# Mutating a nanobody against a bacterial ferredoxin subunit

The site examined here, on the ferredoxin subunit of bifunctional 3-phenylpropionate/cinnamic acid dioxygenase, mixes acidic and basic side chains with exposed aromatic and aliphatic ones. A binder has to cover the nonpolar surface without leaving buried charges unpaired. All structures and effects below came from computational prediction, and none was confirmed by experiment.

Target sequence: MSFTDVCSVSDVPSDAGLRIDTGPEAVAVFKIDGDFYAIEDKCPHGDWSLSDGYLDGGLIECSLHMAKFCVKTGKVCAPPAIRDVKVFPIKVVGDRVLIDLEPEAGI

Starting nanobody: DVQLVESGGGLVQAGGSLRVSCAASGRTSSIVAMGWFRQAPGKEREFVAAIAWRNDRTYYADSVKGRFTISRDSAKNTVYLQMNSLKPEDTAVYYCAAAAPRYDSSGYSSGLEKYWGQGTQVTVSS

Here is the predicted structure of the unmutated complex.
Amino acid sequence: MSFTDVCSVSDVPSDAGLRIDTGPEAVAVFKIDGDFYAIEDKCPHGDWSLSDGYLDGGLIECSLHMAKFCVKTGKVCAPPAIRDVKVFPIKVVGDRVLIDLEPEAGI
Amino acid sequence: DVQLVESGGGLVQAGGSLRVSCAASGRTSSIVAMGWFRQAPGKEREFVAAIAWRNDRTYYADSVKGRFTISRDSAKNTVYLQMNSLKPEDTAVYYCAAAAPRYDSSGYSSGLEKYWGQGTQVTVSS
Repeated sequence: MSFTDVCSVSDVPSDAGLRIDTGPEAVAVFKIDGDFYAIEDKCPHGDWSLSDGYLDGGLIECSLHMAKFCVKTGKVCAPPAIRDVKVFPIKVVGDRVLIDLEPEAGI
Repeated sequence: DVQLVESGGGLVQAGGSLRVSCAASGRTSSIVAMGWFRQAPGKEREFVAAIAWRNDRTYYADSVKGRFTISRDSAKNTVYLQMNSLKPEDTAVYYCAAAAPRYDSSGYSSGLEKYWGQGTQVTVSS
């Protein structure tokens, strides 16, 4: 497990995600009620960034495919989603957001 | 509710250029993306291009990459599609689309297929 400093807390919008694509796969960062969450950014259905989707009530909806995911758990919340999205370890240290961009590398 | 009005379609020779536009009105504050689909006679409607409203990130179908450019004017809630190096295969009705949320008790969608314009014809002659 290797946390990488990816952004400040103020970089993360309250009504959308922030895309982090400095690791082996893109990660979407969300701020929900003051807490931070990180999930797989690529919609399982195709080339749409979940950070660009509609965020409401802790659910992110892909604009192109209408799939919905729980930001906190990565779990599918509505069809037509075909699988859950990956969740990434995340923490805040001071005003910095740190993410383990390769959580499965240390299995 | 969101209303979409396309304009700028027409007839153009192959290799030419054309710009279509789409103005959004109504409940536009909830728009998260706008884009374009097209439908040629006898074919299914297909995705062409989209732009995310918050950060202007753009998405293109492979068939139009490098030839088409989507852009927007946020002050007017208007999206543009600049179509260059047009081919007869680009002939279609071009539909503006908007992704905007609707909250209801069940079965809702906020995706790009939620709101459609009436379409504008683009015809590319050889």

Residues are numbered sequentially along each chain, not by an antibody scheme. Mutations always refer to the binder. Each variant was made from and compared with the reference, the best design up to that point.

## V32I

Given V32I, the binder was predicted to bind better, and this variant became the reference. The CDR1 residue lay against target Y54 both before and after. Isoleucine's extra carbon may have covered the ring more fully, although the residue gained no new partner.

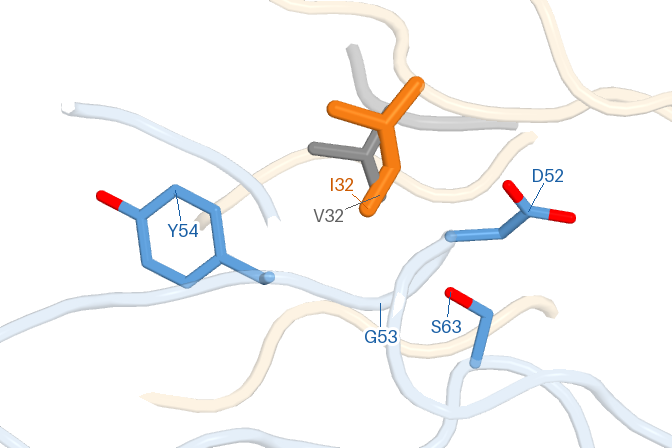
V32I near target Y54, with the old side chain gray, the new one orange and target residues blue. Each close-up shows one of several predicted models, with close polar atoms joined by dashes; the description keeps to bonds found in a majority of the models.

## Y59I and P101W

The predicted verdict on Y59I with P101W was greatly reduced binding. In CDR2, Y59 had packed against target D47, W48 and S49 and hydrogen-bonded to D52 and the S49 backbone, while P101 in CDR3 had rested on target Y54. No reliable complex emerged. Either the lost tyrosine or the bulky tryptophan could have been responsible.

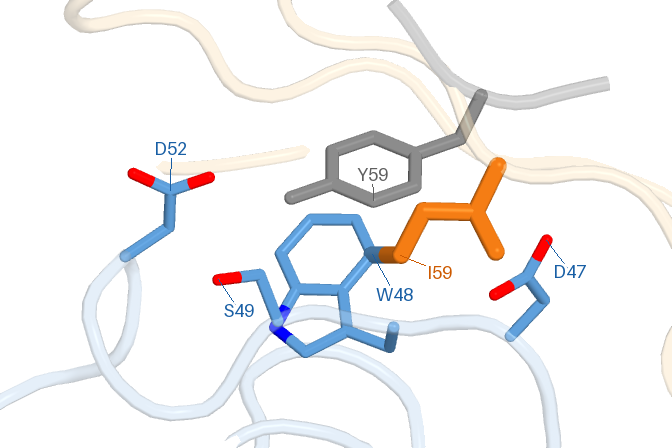
Y59I beside target D47, W48, S49 and D52.

## Y108F

Y108F yielded a binder expected to grip less firmly than the reference. In CDR3, Y108 had touched target Y54, D56 and K68, with a backbone hydrogen bond to K68. Phenylalanine kept no stable contact, and binder Y103 lost its hydrogen bond to target Y54, suggesting that the hydroxyl helped position the loop.

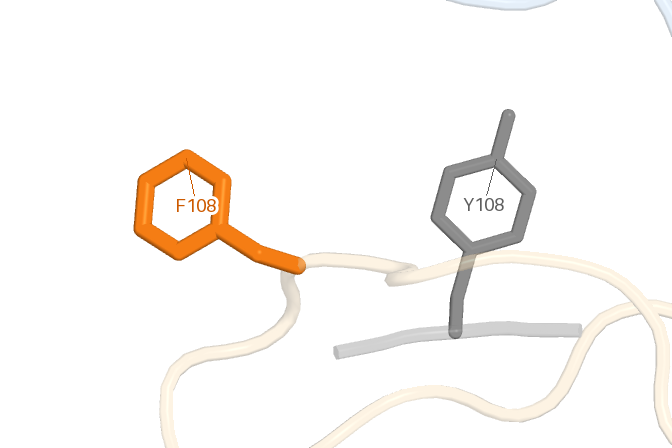
Y108F, with the old binder overlaid on the new pose and no target residue near enough to draw.

## Y108F and S109R

Y108F with S109R was classified as strongly affinity-reducing in the prediction. F108 again lacked steady contacts, and the Y103 bond was again missing. S109 had only grazed target E61, whereas arginine lay on target Y54 and binder A99 reached target S63. These new contacts apparently did not compensate.

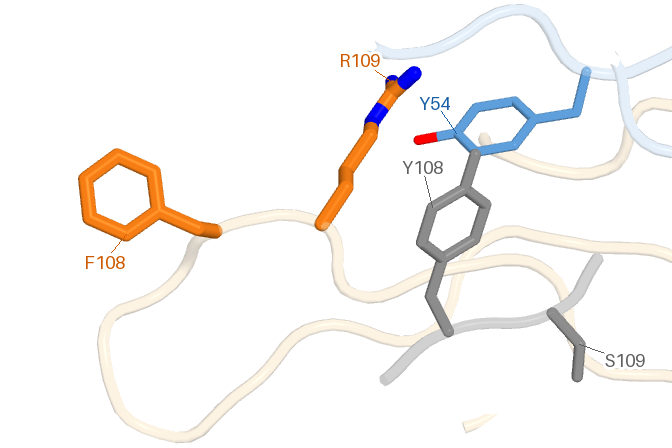
Y108F and S109R near target Y54, with the old binder overlaid on the new pose.

## S109P

With S109P, the binder was modelled as binding more loosely. Position 109 exchanged a marginal contact with target E61 for one with target Y54, and Y103 lost its hydrogen bond. Proline's restricted backbone may have reshaped CDR3.

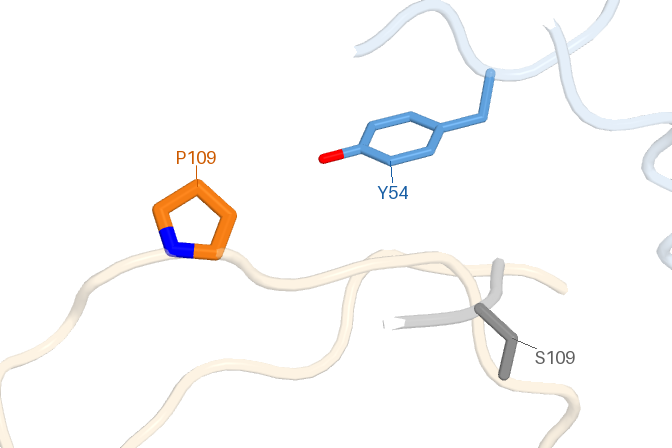
S109P near target Y54, with the old binder overlaid on the new pose.

## R54P

In terms of predicted binding, R54P was a step backward. The CDR2 arginine had formed a salt bridge with target D15 and packed against A16. Proline, short and uncharged, made no lasting contact, which probably explained the decline.

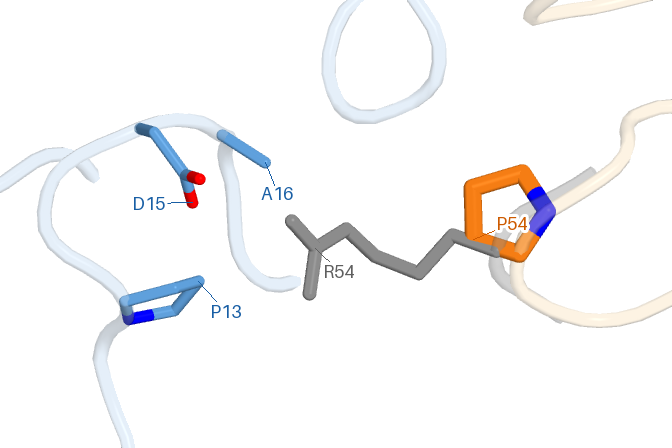
R54P beside target P13, D15 and A16.

## Y59F

Given Y59F, the binder was expected to bind far worse, and it had no dependable pose. The mutation removed only the hydroxyl, so the hydrogen bonds to target D52 and the S49 backbone appeared to supply something that the ring alone could not.

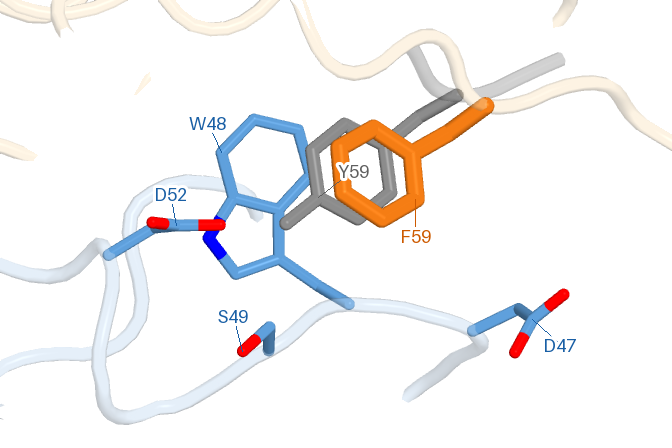
Y59F beside target D47, W48, S49 and D52.

## Y108H and S109T

The computed verdict on Y108H with S109T was reduced binding. Histidine only brushed target K68, giving up the tyrosine's broader packing, and the Y103 bond disappeared. Threonine settled on target Y54 and binder R54 reached target P13, but these gains seemed insufficient.

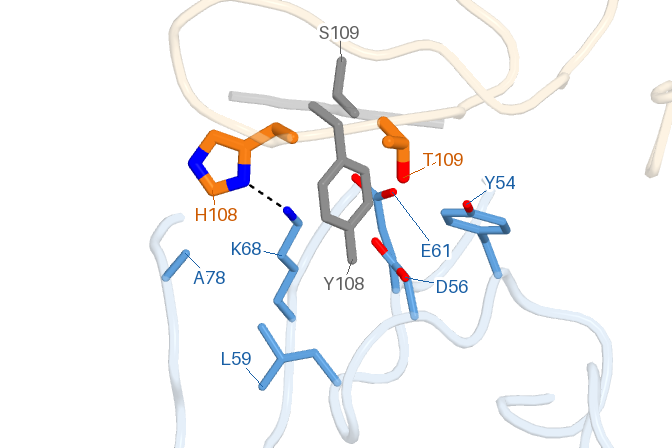
Y108H and S109T near target Y54, D56, E61 and K68.

## L112V and E113F

L112V with E113F yielded a binder predicted to grip more firmly, and it became the reference. In CDR3, L112 had made a backbone hydrogen bond with target S63, and E113 had touched target M66. Now V112 packed against target E61, S63 and M66, while F113 took over the backbone bond and packed against W48, S63 and L64. Binder Y108 and S109 gained hydrogen bonds to target K68 and Y54, respectively. Replacing a carboxylate with an aromatic ring plausibly suited this nonpolar patch, although neither mutation was tested alone.

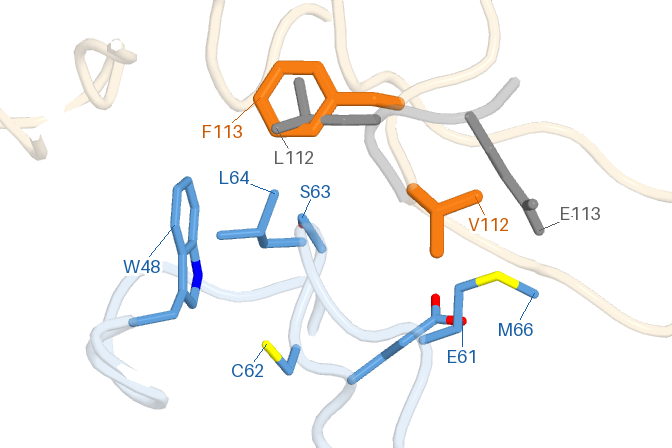
L112V and E113F beside target W48, E61, S63, L64 and M66.

## R54D and N55L

R54D with N55L was classified as strongly affinity-reducing in the prediction, and no credible pose remained. Aspartate replaced the salt-bridge partner of target D15 with a like charge, and leucine could not reproduce the hydrogen bond from N55 to target D52. Both probably suited this acidic surface poorly.

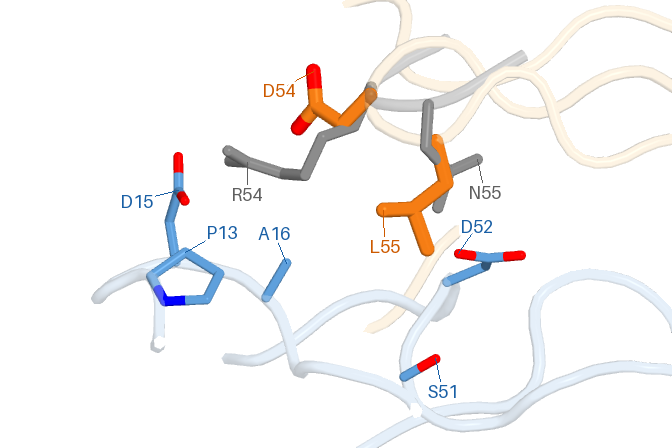
R54D and N55L overlaid on the earlier pose, near target D15, A16 and D52.

## S110H

With S110H in CDR3, the binder was modelled as binding much more loosely. Histidine preserved the serine's hydrogen bond to target E61, but binder Y103 lost its bond to target Y54 and Y108 lost hold of target K68. The larger ring may have displaced the loop.

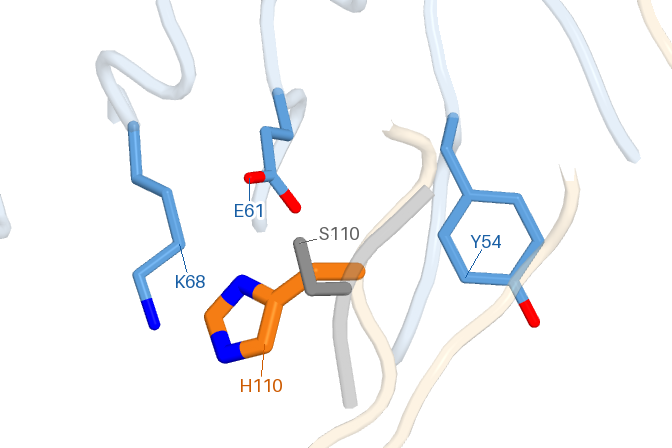
S110H near target Y54, E61 and K68.

## A52N and Y59A

For predicted binding, A52N with Y59A was a large step backward, leaving no reliable complex. In CDR2, A52 had sat against target D52, where asparagine may have been too large. Alanine at 59 removed both ring and hydroxyl, which could have sufficed given the Y59F result.

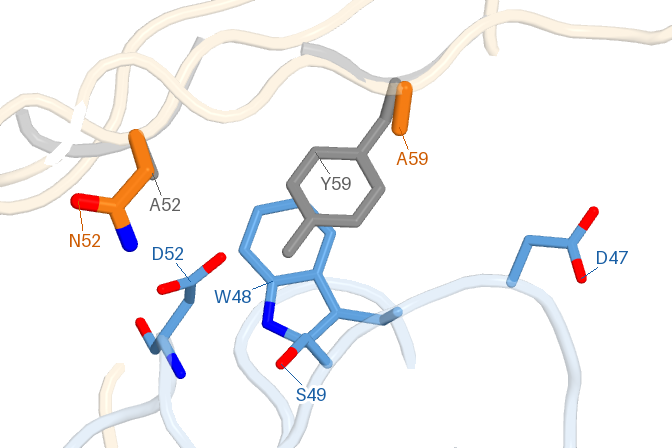
A52N and Y59A overlaid on the earlier pose, near target D47, W48, S49 and D52.

## S109R

Given S109R alone, the binder was expected to bind about as well as the reference, which was retained. S109 had by now hydrogen-bonded to target Y54 and D56 and, through its backbone, to K68. Arginine kept only the bond and packing with Y54. The Y103 bond and the Y108 contacts with K68 also vanished, so their loss alone could not explain the S110H result.

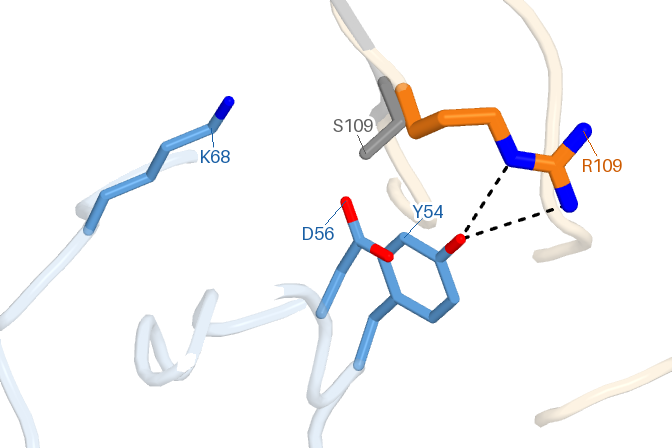
S109R near target Y54, D56 and K68.

## R57K

The predicted verdict on R57K was greatly reduced binding, with no trustworthy pose. The CDR2 arginine had formed a salt bridge with target D52 while lying against target R19, despite their like charges. Lysine retained the charge, suggesting that the reach and flat shape of the guanidinium group mattered.

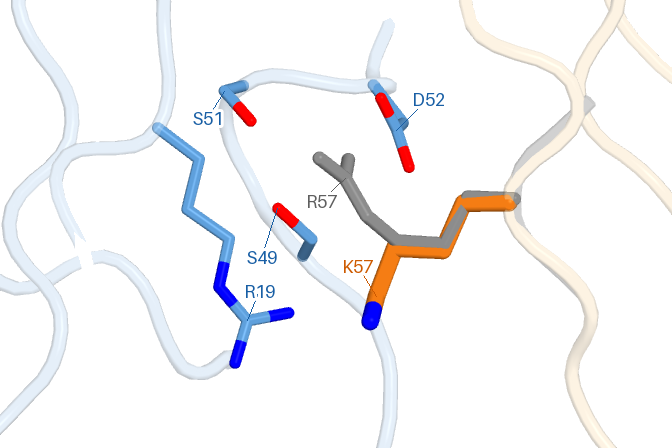
R57K overlaid on the earlier pose, near target R19 and D52.

## A50G

A50G yielded a binder computed to grip about as firmly as the reference, and it was not kept. The CDR2 methyl group's contact with target W48 disappeared, but framework F47 gained one with the same residue, perhaps compensating.

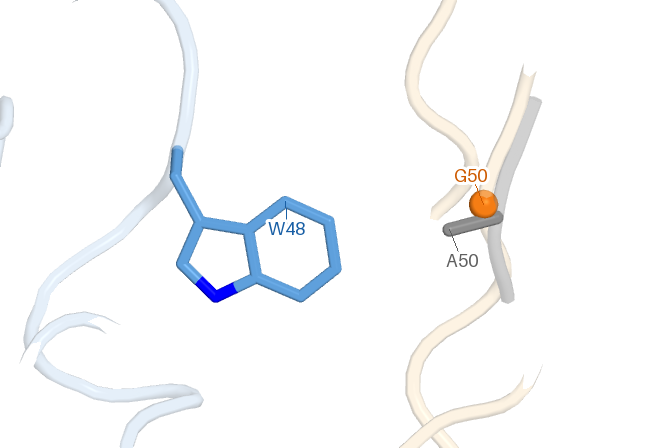
A50G beside target W48.

## N55A and R57P

N55A with R57P was classified as strongly affinity-reducing in the prediction, and no dependable pose was found. The pair removed a hydrogen bond and a salt bridge to target D52, probably leaving its carboxylate short of partners. Proline may also have distorted CDR2.

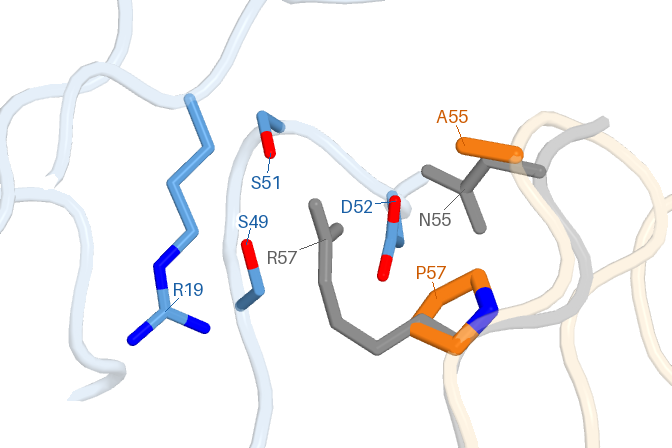
N55A and R57P overlaid on the earlier pose, near target R19 and D52.

## R57S and G111Y

With R57S and G111Y, the binder was modelled as binding much more loosely and lacked a credible pose. Serine could not replace the salt bridge to target D52. In CDR3, the G111 backbone had hydrogen-bonded to target E61 and S63, a close approach that tyrosine may have obstructed. The two effects could not be separated.

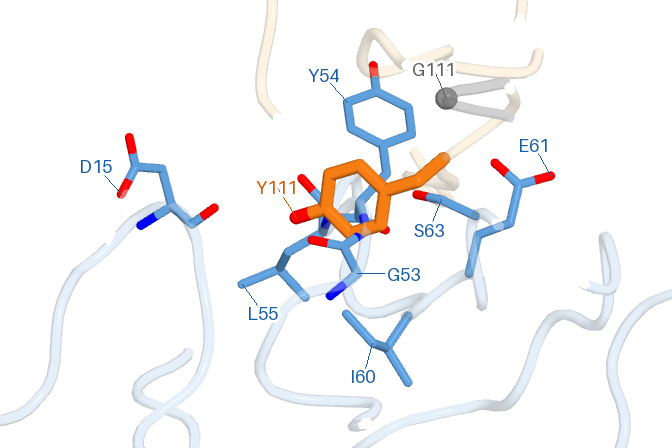
G111Y overlaid on the earlier pose, near target Y54, E61 and S63.

## Y108S and F113E

For predicted binding, Y108S with F113E was a large step backward, and no reliable complex formed. Serine removed the ring that had lain on target K68, while glutamate put a charge where phenylalanine had covered target W48 and L64. Either change could have contributed.

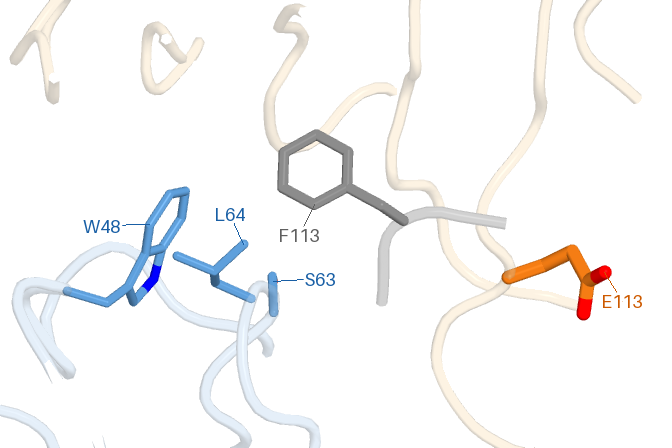
F113E overlaid on the earlier pose, near target W48, S63 and L64.

## K114Q

Given K114Q, the binder was predicted to bind better, and this variant became the reference. Neither side chain at this CDR3 position held a steady target contact. Elsewhere, binder R57 stopped packing against target R19, and Y59 against target S49. The contacts did not explain the gain.

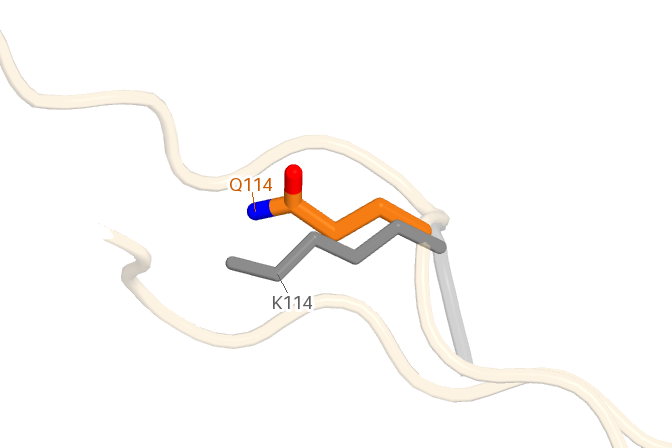
K114Q, with no target residue near enough to draw.

## The best design

The best design carried V32I, L112V, E113F and K114Q. It was predicted to bind far better than the starting nanobody, with a confidently modelled interface.

Final sequence: DVQLVESGGGLVQAGGSLRVSCAASGRTSSIIAMGWFRQAPGKEREFVAAIAWRNDRTYYADSVKGRFTISRDSAKNTVYLQMNSLKPEDTAVYYCAAAAPRYDSSGYSSGVFQYWGQGTQVTVSS

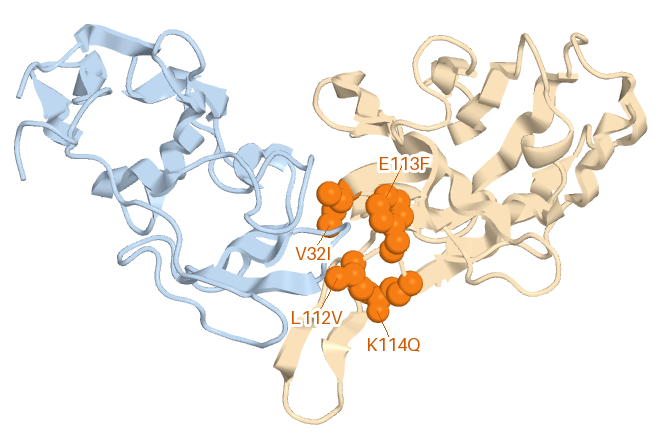
The final complex, with the target pale blue, the binder pale orange and the mutated side chains as orange spheres.

## What the predictions favored

Around target D52, the predictions favored precisely placed polar groups from CDR2. Binder Y59 needed its hydroxyl and R57 its guanidinium, since even phenylalanine and lysine, respectively, were poorly tolerated. Arginine at 54 was preferred to proline opposite target D15. N55 also bonded to D52 but was never changed alone.

On the nonpolar surface, they favored isoleucine at binder position 32 against target Y54, and V112 together with F113 across target W48, S63, L64 and M66. Along target E61 and K68, tyrosine was preferred at 108 and a small serine at 110, beside the backbone bonds of G111. Glutamine was favored over lysine at 114 for unclear reasons, while glycine at 50 and, in the later reference, arginine at 109 were tolerated.

The predictions argued against removing partners of the target's aspartates, placing proline at 54 or 109, and introducing a bulky ring at 110.